Biochemist: A tyrosine stands out at this site, on a helix beside a loop carrying acidic residues. It belongs to our target, a DUF2262 domain-containing protein from Chitinophaga lutea, and the binder is a nanobody.

Target: MQIINKQMDGQVLKGEVLLPGRAQVIQVAFEPDEEIQAPDDEFYAYLISRAAAFVASLSPEAEMAVKEQVSAEITDAAYSQDDEAPIGDAYAQLRDDLQLQQISFFPDDMVWTYSAGTIFAGNIISVQIGYDLEIIEVMVLD

Starting nanobody: DVQLQASGGGSVQAGGSLRLSCVASQNVSSFFALGWYRQVPGSQRERVALITAGNADYAGSVEGRFTISRDNAKNSIYLQMNNLKPEDSAVYYCRAANLVIYWGQGTQVTVSS

Structure prediction before any mutation:
Amino acid sequence: MQIINKQMDGQVLKGEVLLPGRAQVIQVAFEPDEEIQAPDDEFYAYLISRAAAFVASLSPEAEMAVKEQVSAEITDAAYSQDDEAPIGDAYAQLRDDLQLQQISFFPDDMVWTYSAGTIFAGNIISVQIGYDLEIIEVMVLD
Amino acid sequence: DVQLQASGGGSVQAGGSLRLSCVASQNVSSFFALGWYRQVPGSQRERVALITAGNADYAGSVEGRFTISRDNAKNSIYLQMNNLKPEDSAVYYCRAANLVIYWGQGTQVTVSS
């Protein structure tokens, strides 16, 4: 995995990578979780190695499946306590508005950051997700 | 936390019009679904009008008479109610939702014959 424009910002190692099947780079971050008090060079080397294995296995189909699940979770929550189905193509409209901006790699999981510039202008969608692509939590943040 | 304040209710004769307003304490662009619901005592709350991803939908009983809209600059959603009928008498609630659902306190609409 080629990480370009590497820079340290506090305890966060930042950079850019090209995911398989993409023409443009995304932002990446390598971060300690709160259990790591003093991360050293071996910590970041380990985390980059884990991220490299993950990225090598990531397909465009898997990326789309994550977008579909994120859209479903937000849409289903927004229509909770409502007996009627979502209107129009609400699932597809949100799915197609999601644009992956950044992946933050932690020792045990990741945070994927999406924009949704048409539907959630000025907000970000933060997705806590395991290396097995199991979504743990979705949040809409300012 | 998000607060929604509904207003514009009142008493009107059948055939009249009212405009309901709902002001949000944060940007309405933060919500996936924005809508108006109504409730008559002893019944379940029913969806009247909803905006999701820019598409609007209406209960069949109000279609053609009610119009939902939003104004992002004023952090507000509206319900224009025309040709009101006694059957439209209810407490009207605004709702804003993404991963969390927020309800306004409601505003009473009373339509007399």

Structural biologist: That is target Tyr79. Numbering runs sequentially along each chain, without an antibody scheme, and all substitutions are in the nanobody. Every structure and change in binding here is a prediction, not a measurement.

Biochemist: The starting design is the current lead. Is predicted binding diminished in the p.Phe31Leu mutant?

Structural biologist: Yes, greatly. In CDR1, Phe31 only grazes target Phe120, yet with leucine no reliable complex emerges. So light a contact doesn't explain the loss; perhaps the ring supports the loop's shape.

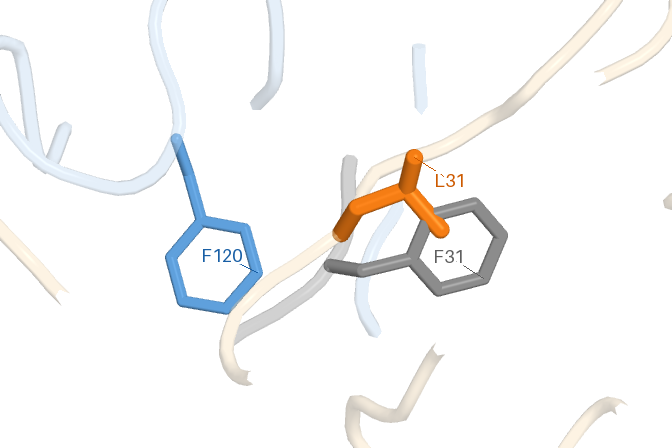
The p.Phe31Leu substitution near target Phe120, with the old side chain gray, the new one orange and target residues blue. Here and below, any dashes link polar atoms that lie close in one sampled model; a bond that most other predictions lack is treated as absent in the text.

Biochemist: Any predicted binding penalty from p.Ser29Ile with p.Arg95Ser?

Structural biologist: Yes, a penalty. Ser29 in CDR1 brushes target residues including Ala121 and Asn123, while Arg95 in CDR3 hydrogen-bonds to the backbone of target Ala78 and Ser80. The mutant's placement is uncertain. Serine probably can't reach as arginine does, but either substitution could be responsible.

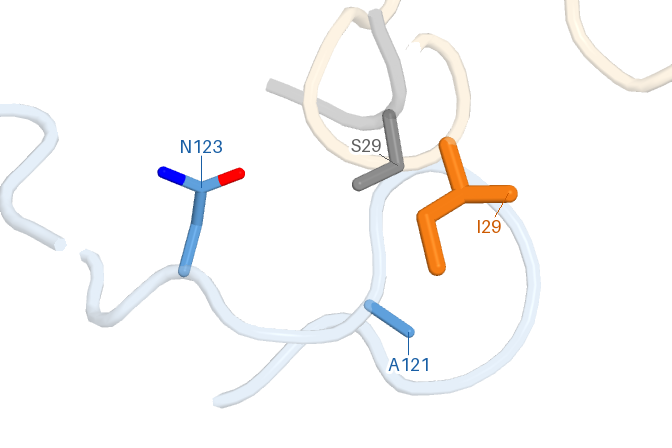
The p.Ser29Ile substitution with target Ala121 and Asn123.

Biochemist: Tighter or looser in the model after p.Asn55Gln?

Structural biologist: Neither, really. Asn55 in CDR2 hydrogen-bonds to target Gln93, whereas the longer glutamine just skims Gln93 and Ile87. That bond seems to contribute little, and the current lead stays.

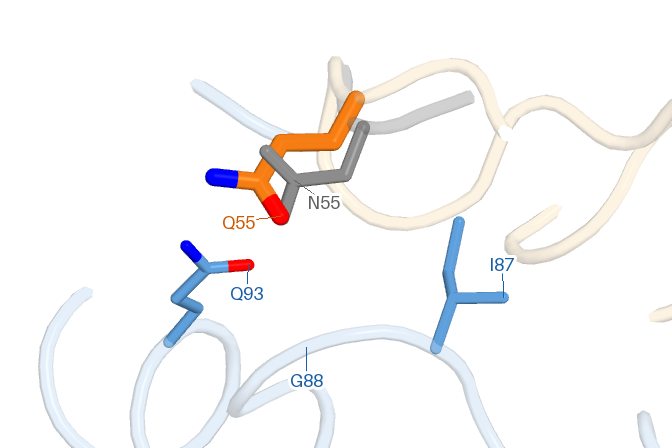
The p.Asn55Gln substitution with target Ile87, Gly88 and Gln93.

Biochemist: Is the mutant combining p.Phe32Ser and p.Leu99Trp expected to bind worse than the current lead?

Structural biologist: Yes, far worse. Phe32 in CDR1 fills a hydrophobic pocket formed by target Ile74, Thr75, Ala78, Ala90, Leu94, Ile119 and Phe120. Leu99 in CDR3 lies against target Ile74, Val138 and Met139. The mutant finds no convincing fit. Serine could leave the pocket empty and tryptophan could crowd its neighbors, but their effects can't be separated.

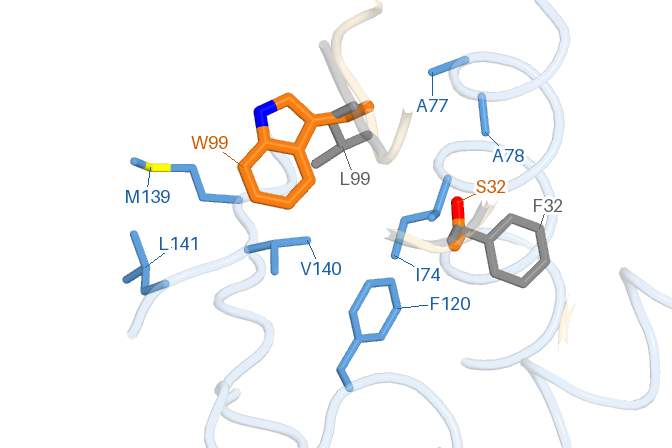
The p.Phe32Ser and p.Leu99Trp mutant laid onto the earlier design's pose, with target residues including Ile74, Phe120 and Met139.

Biochemist: Would p.Ile101Arg leave the nanobody binding any differently?

Structural biologist: Yes, much more weakly, by prediction. Ile101 in CDR3 rests against target Ser80, and with arginine the complex can't be modelled confidently. A long, charged side chain may be hard to accommodate there.

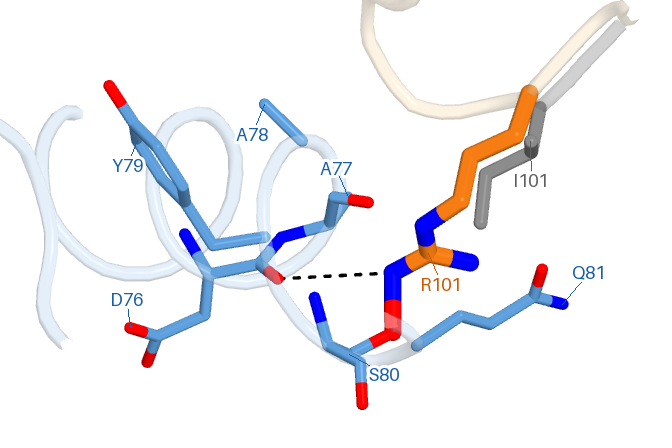
The p.Ile101Arg substitution beside target Asp76 through Gln81.

Biochemist: True or false: with p.Phe32Val and p.Arg95Pro, the nanobody no longer binds as well as the current lead.

Structural biologist: True, it is predicted to bind far less well, and has no dependable pose. Valine is probably too short for Phe32's pocket, while proline can't donate Arg95's hydrogen bonds and may distort the base of CDR3. Either could account for it.

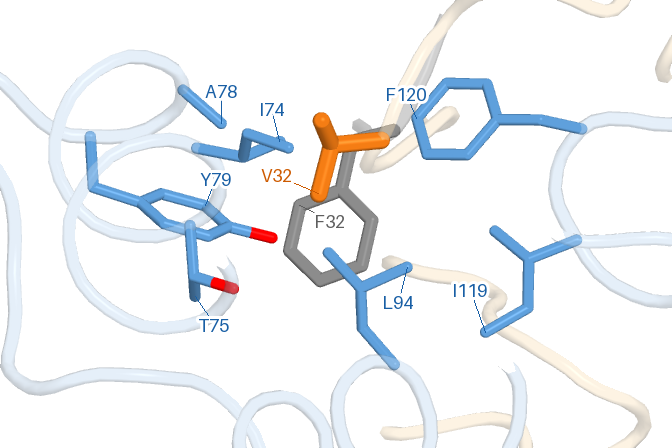
The p.Phe32Val substitution with target residues including Ile74, Leu94 and Phe120.

Biochemist: Does p.Leu50Asn diminish computed binding?

Structural biologist: Yes, it does. Leu50 in CDR2 leans on target Tyr79, and the mutant's docking is unresolved. A polar amide is presumably a poorer partner for that ring than leucine's hydrocarbon.

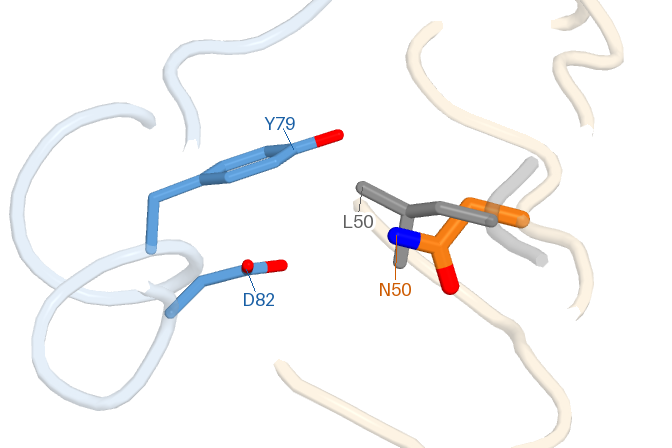
The p.Leu50Asn substitution with target Tyr79 and Asp82.

Biochemist: Is a penalty expected from p.Asn55Ser?

Structural biologist: None, and no bonus either. Serine gives up the hydrogen bond to target Gln93 and makes only glancing contact. With longer and shorter polar residues both tolerated, this position looks permissive. The starting design remains the current lead.

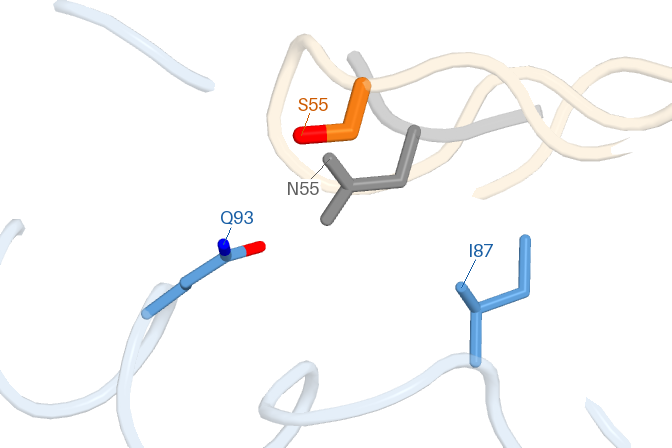
The p.Asn55Ser substitution with target Ile87 and Gln93.

Biochemist: Tighter or looser after p.Ala33Thr?

Structural biologist: Much tighter, in the prediction. Ala33 in CDR1 scarcely reaches target Ala78, but threonine sits against Tyr79, so its extra bulk plausibly fills a gap. Nanobody Ala53 and Asn55 also gain contact with target Thr118 and Ile87, respectively. In exchange, Phe32 loses target Ile74, and Thr52 its hydrogen bond to Tyr79. This mutant becomes the current lead.

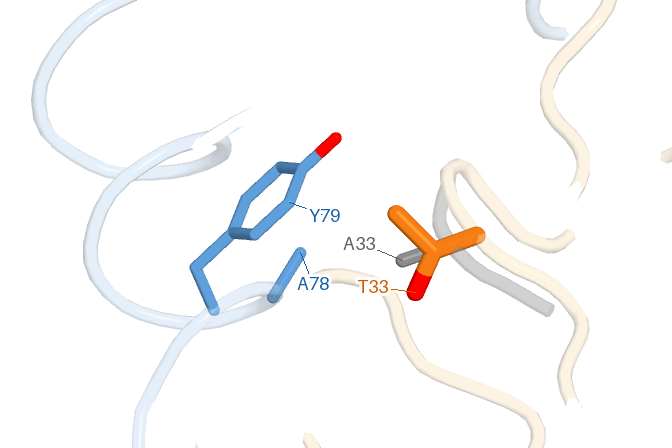
The p.Ala33Thr substitution with target Ala78 and Tyr79.

Biochemist: Is p.Ile101Val, on that background, worse at binding than the current lead?

Structural biologist: No, it's predicted to be better, and is carried forward. Isoleucine here touches target Ser80 and Gln81, while valine keeps only Gln81. Losing a contact doesn't explain a gain, though alongside the arginine result it suggests that space is limited.

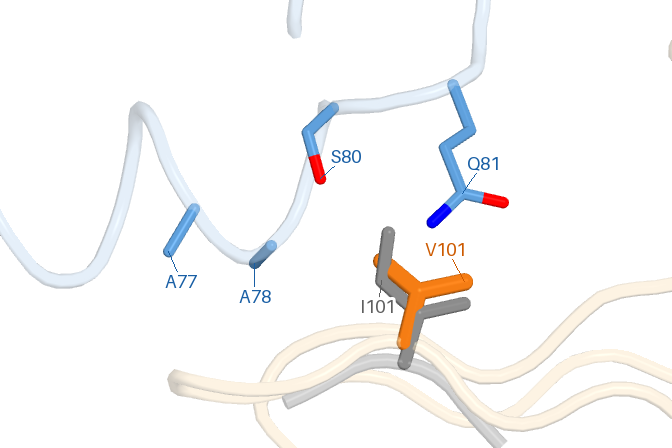
The p.Ile101Val substitution with target Ala77, Ala78, Ser80 and Gln81.

Biochemist: Would p.Ser30Pro change binding?

Structural biologist: Yes, it is expected to be much weaker. Ser30 in CDR1 hydrogen-bonds to target Asn123, which proline merely rests against. Nanobody Ser29 also loses its bond to the backbone of target Ala121, and Leu99 its contact with target Glu73. Proline's constrained backbone may unsettle the loop.

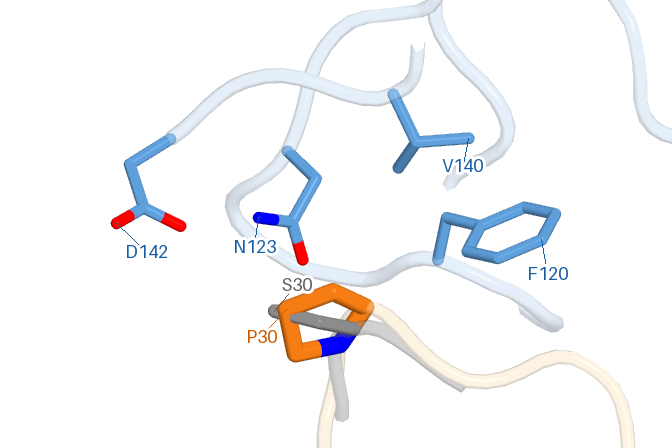
The p.Ser30Pro substitution with target Phe120, Asn123, Val140 and Asp142.

Biochemist: True or false: p.Phe32Pro binds less well than the current lead.

Structural biologist: True, far less well in the model. Proline retains target Ile119 and Phe120 but loses Thr75, Ala78, Ala90 and Leu94. Nanobody Thr33 gains a hydrogen bond to the backbone of target Ala78, apparently too little compensation. As a lone substitution, this implicates position 32 directly, probably through a largely vacated pocket.

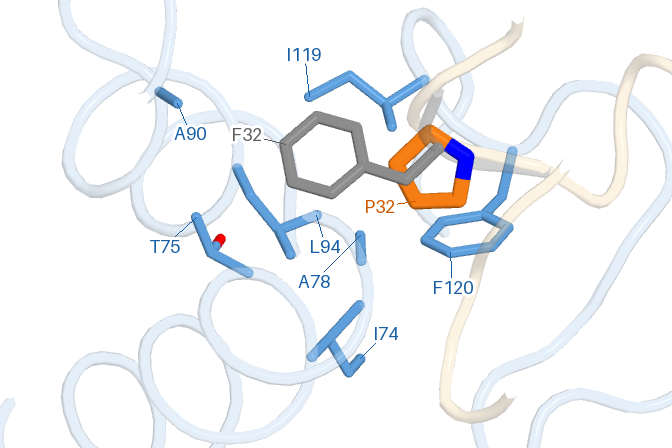
The p.Phe32Pro substitution with target residues including Ala78, Leu94, Ile119 and Phe120.

Biochemist: Is predicted binding diminished with p.Ser30Leu and p.Phe32Met together?

Structural biologist: No, it is enhanced, making this the current lead. Leu30 trades serine's hydrogen bond for packing against target Asn123 and Asp142. Flexible Met32 keeps all of phenylalanine's pocket contacts and regains target Ile74. Nanobody Ser29 adds backbone and side-chain hydrogen bonds to Asn123, and Thr33 bonds to the backbone of target Ala78, while Asn55 lets go of target Gln93. CDR1 seems better seated, but neither substitution can take the credit alone.

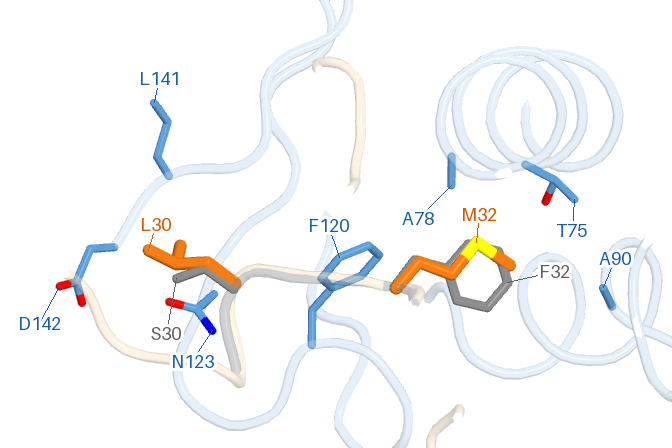
The p.Phe32Met and p.Ser30Leu substitutions with target residues including Ala78, Phe120, Asn123 and Asp142.

Biochemist: Any computed penalty from p.Leu30Asn?

Structural biologist: Yes, a penalty. Asparagine still touches target Asn123 but loses Asp142. Nanobody Ser29 forfeits both bonds to Asn123, and Met32 slips away from target Ile74. Arg47 gains a bond to the backbone of target Glu84 and Leu99 reaches target Val140, without making up the difference. Since the two residues are similar in size, leucine's nonpolar surface may be what helps position the loop.

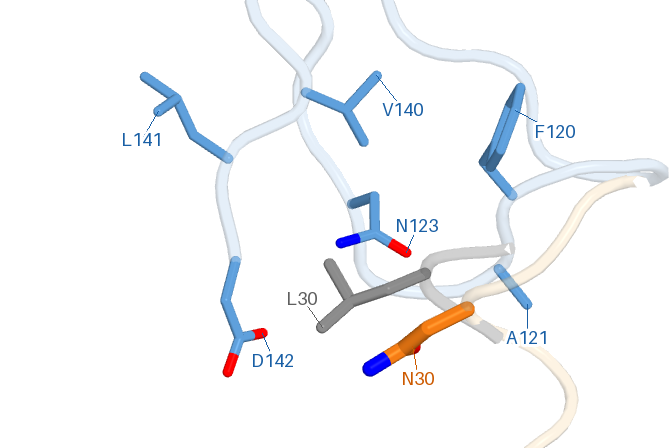
The p.Leu30Asn substitution with target residues including Ala121, Asn123 and Asp142.

Biochemist: Tighter or looser after p.Met32Leu plus p.Thr52Trp?

Structural biologist: Predicted to be far looser. Leu32 keeps only target Ile74, Ala78 and Phe120 from the pocket. In CDR2, Thr52 touches target Ile87, and tryptophan spreads onto Tyr79, Ala90 and Ile119 too. Despite gains elsewhere, including a salt bridge from Arg47 to target Glu84, Ser29 loses a bond to target Asn123, Leu30 its packing there, and Ala53 its contact with target Thr118. Branched leucine may fit poorly, or tryptophan may intrude on the pocket's rim; the pair leaves that open.

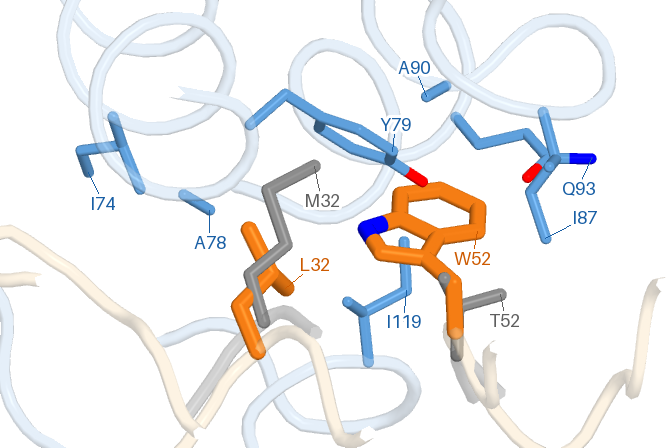
The p.Met32Leu and p.Thr52Trp substitutions with target residues including Ile74, Tyr79, Ala90 and Ile119.

Biochemist: Which design comes out best overall?

Structural biologist: The one carrying p.Ser30Leu, p.Phe32Met, p.Ala33Thr and p.Ile101Val. It is predicted to bind far better than the start, with a confidently modelled interface.

Final nanobody: DVQLQASGGGSVQAGGSLRLSCVASQNVSLFMTLGWYRQVPGSQRERVALITAGNADYAGSVEGRFTISRDNAKNSIYLQMNNLKPEDSAVYYCRAANLVVYWGQGTQVTVSS

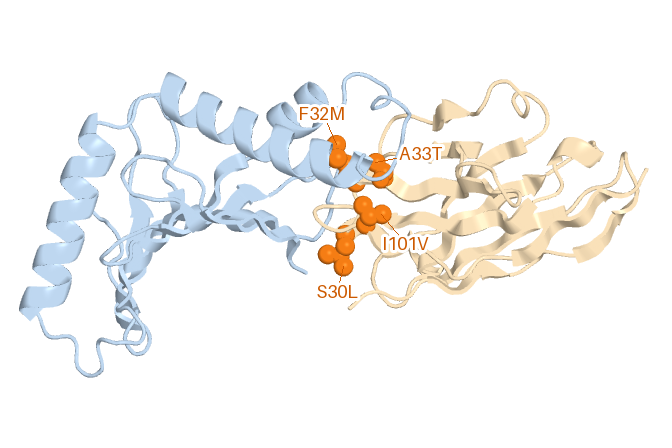
The whole final complex, with the target pale blue, the nanobody pale orange and side chains that differ from the start as orange spheres.

Biochemist: So what does this target want from a binder?

Structural biologist: The predictions favor a long or aromatic hydrophobic residue at nanobody position 32, methionine or phenylalanine, filling the pocket around target Leu94 and Phe120. They favor Thr33 and Leu50 against target Tyr79, Leu30 beside a hydrogen-bonding Ser29 at target Asn123, compact valine at 101, and keeping Phe31.

The best model also retains nanobody Arg95 bonding to the target backbone, Leu99 on the hydrophobic patch at target Val138 and Met139, and framework Tyr37 and Arg47 engaging target Asp82, though none is tested alone. Position 55 accepts different polar residues.

The predictions argue against proline at 30 or 32, asparagine at 30 or 50, leucine at 31 and arginine at 101. Serine, valine or leucine at 32 and tryptophan at 52 or 99 are also suspect, with the caveat that each appears only alongside another substitution.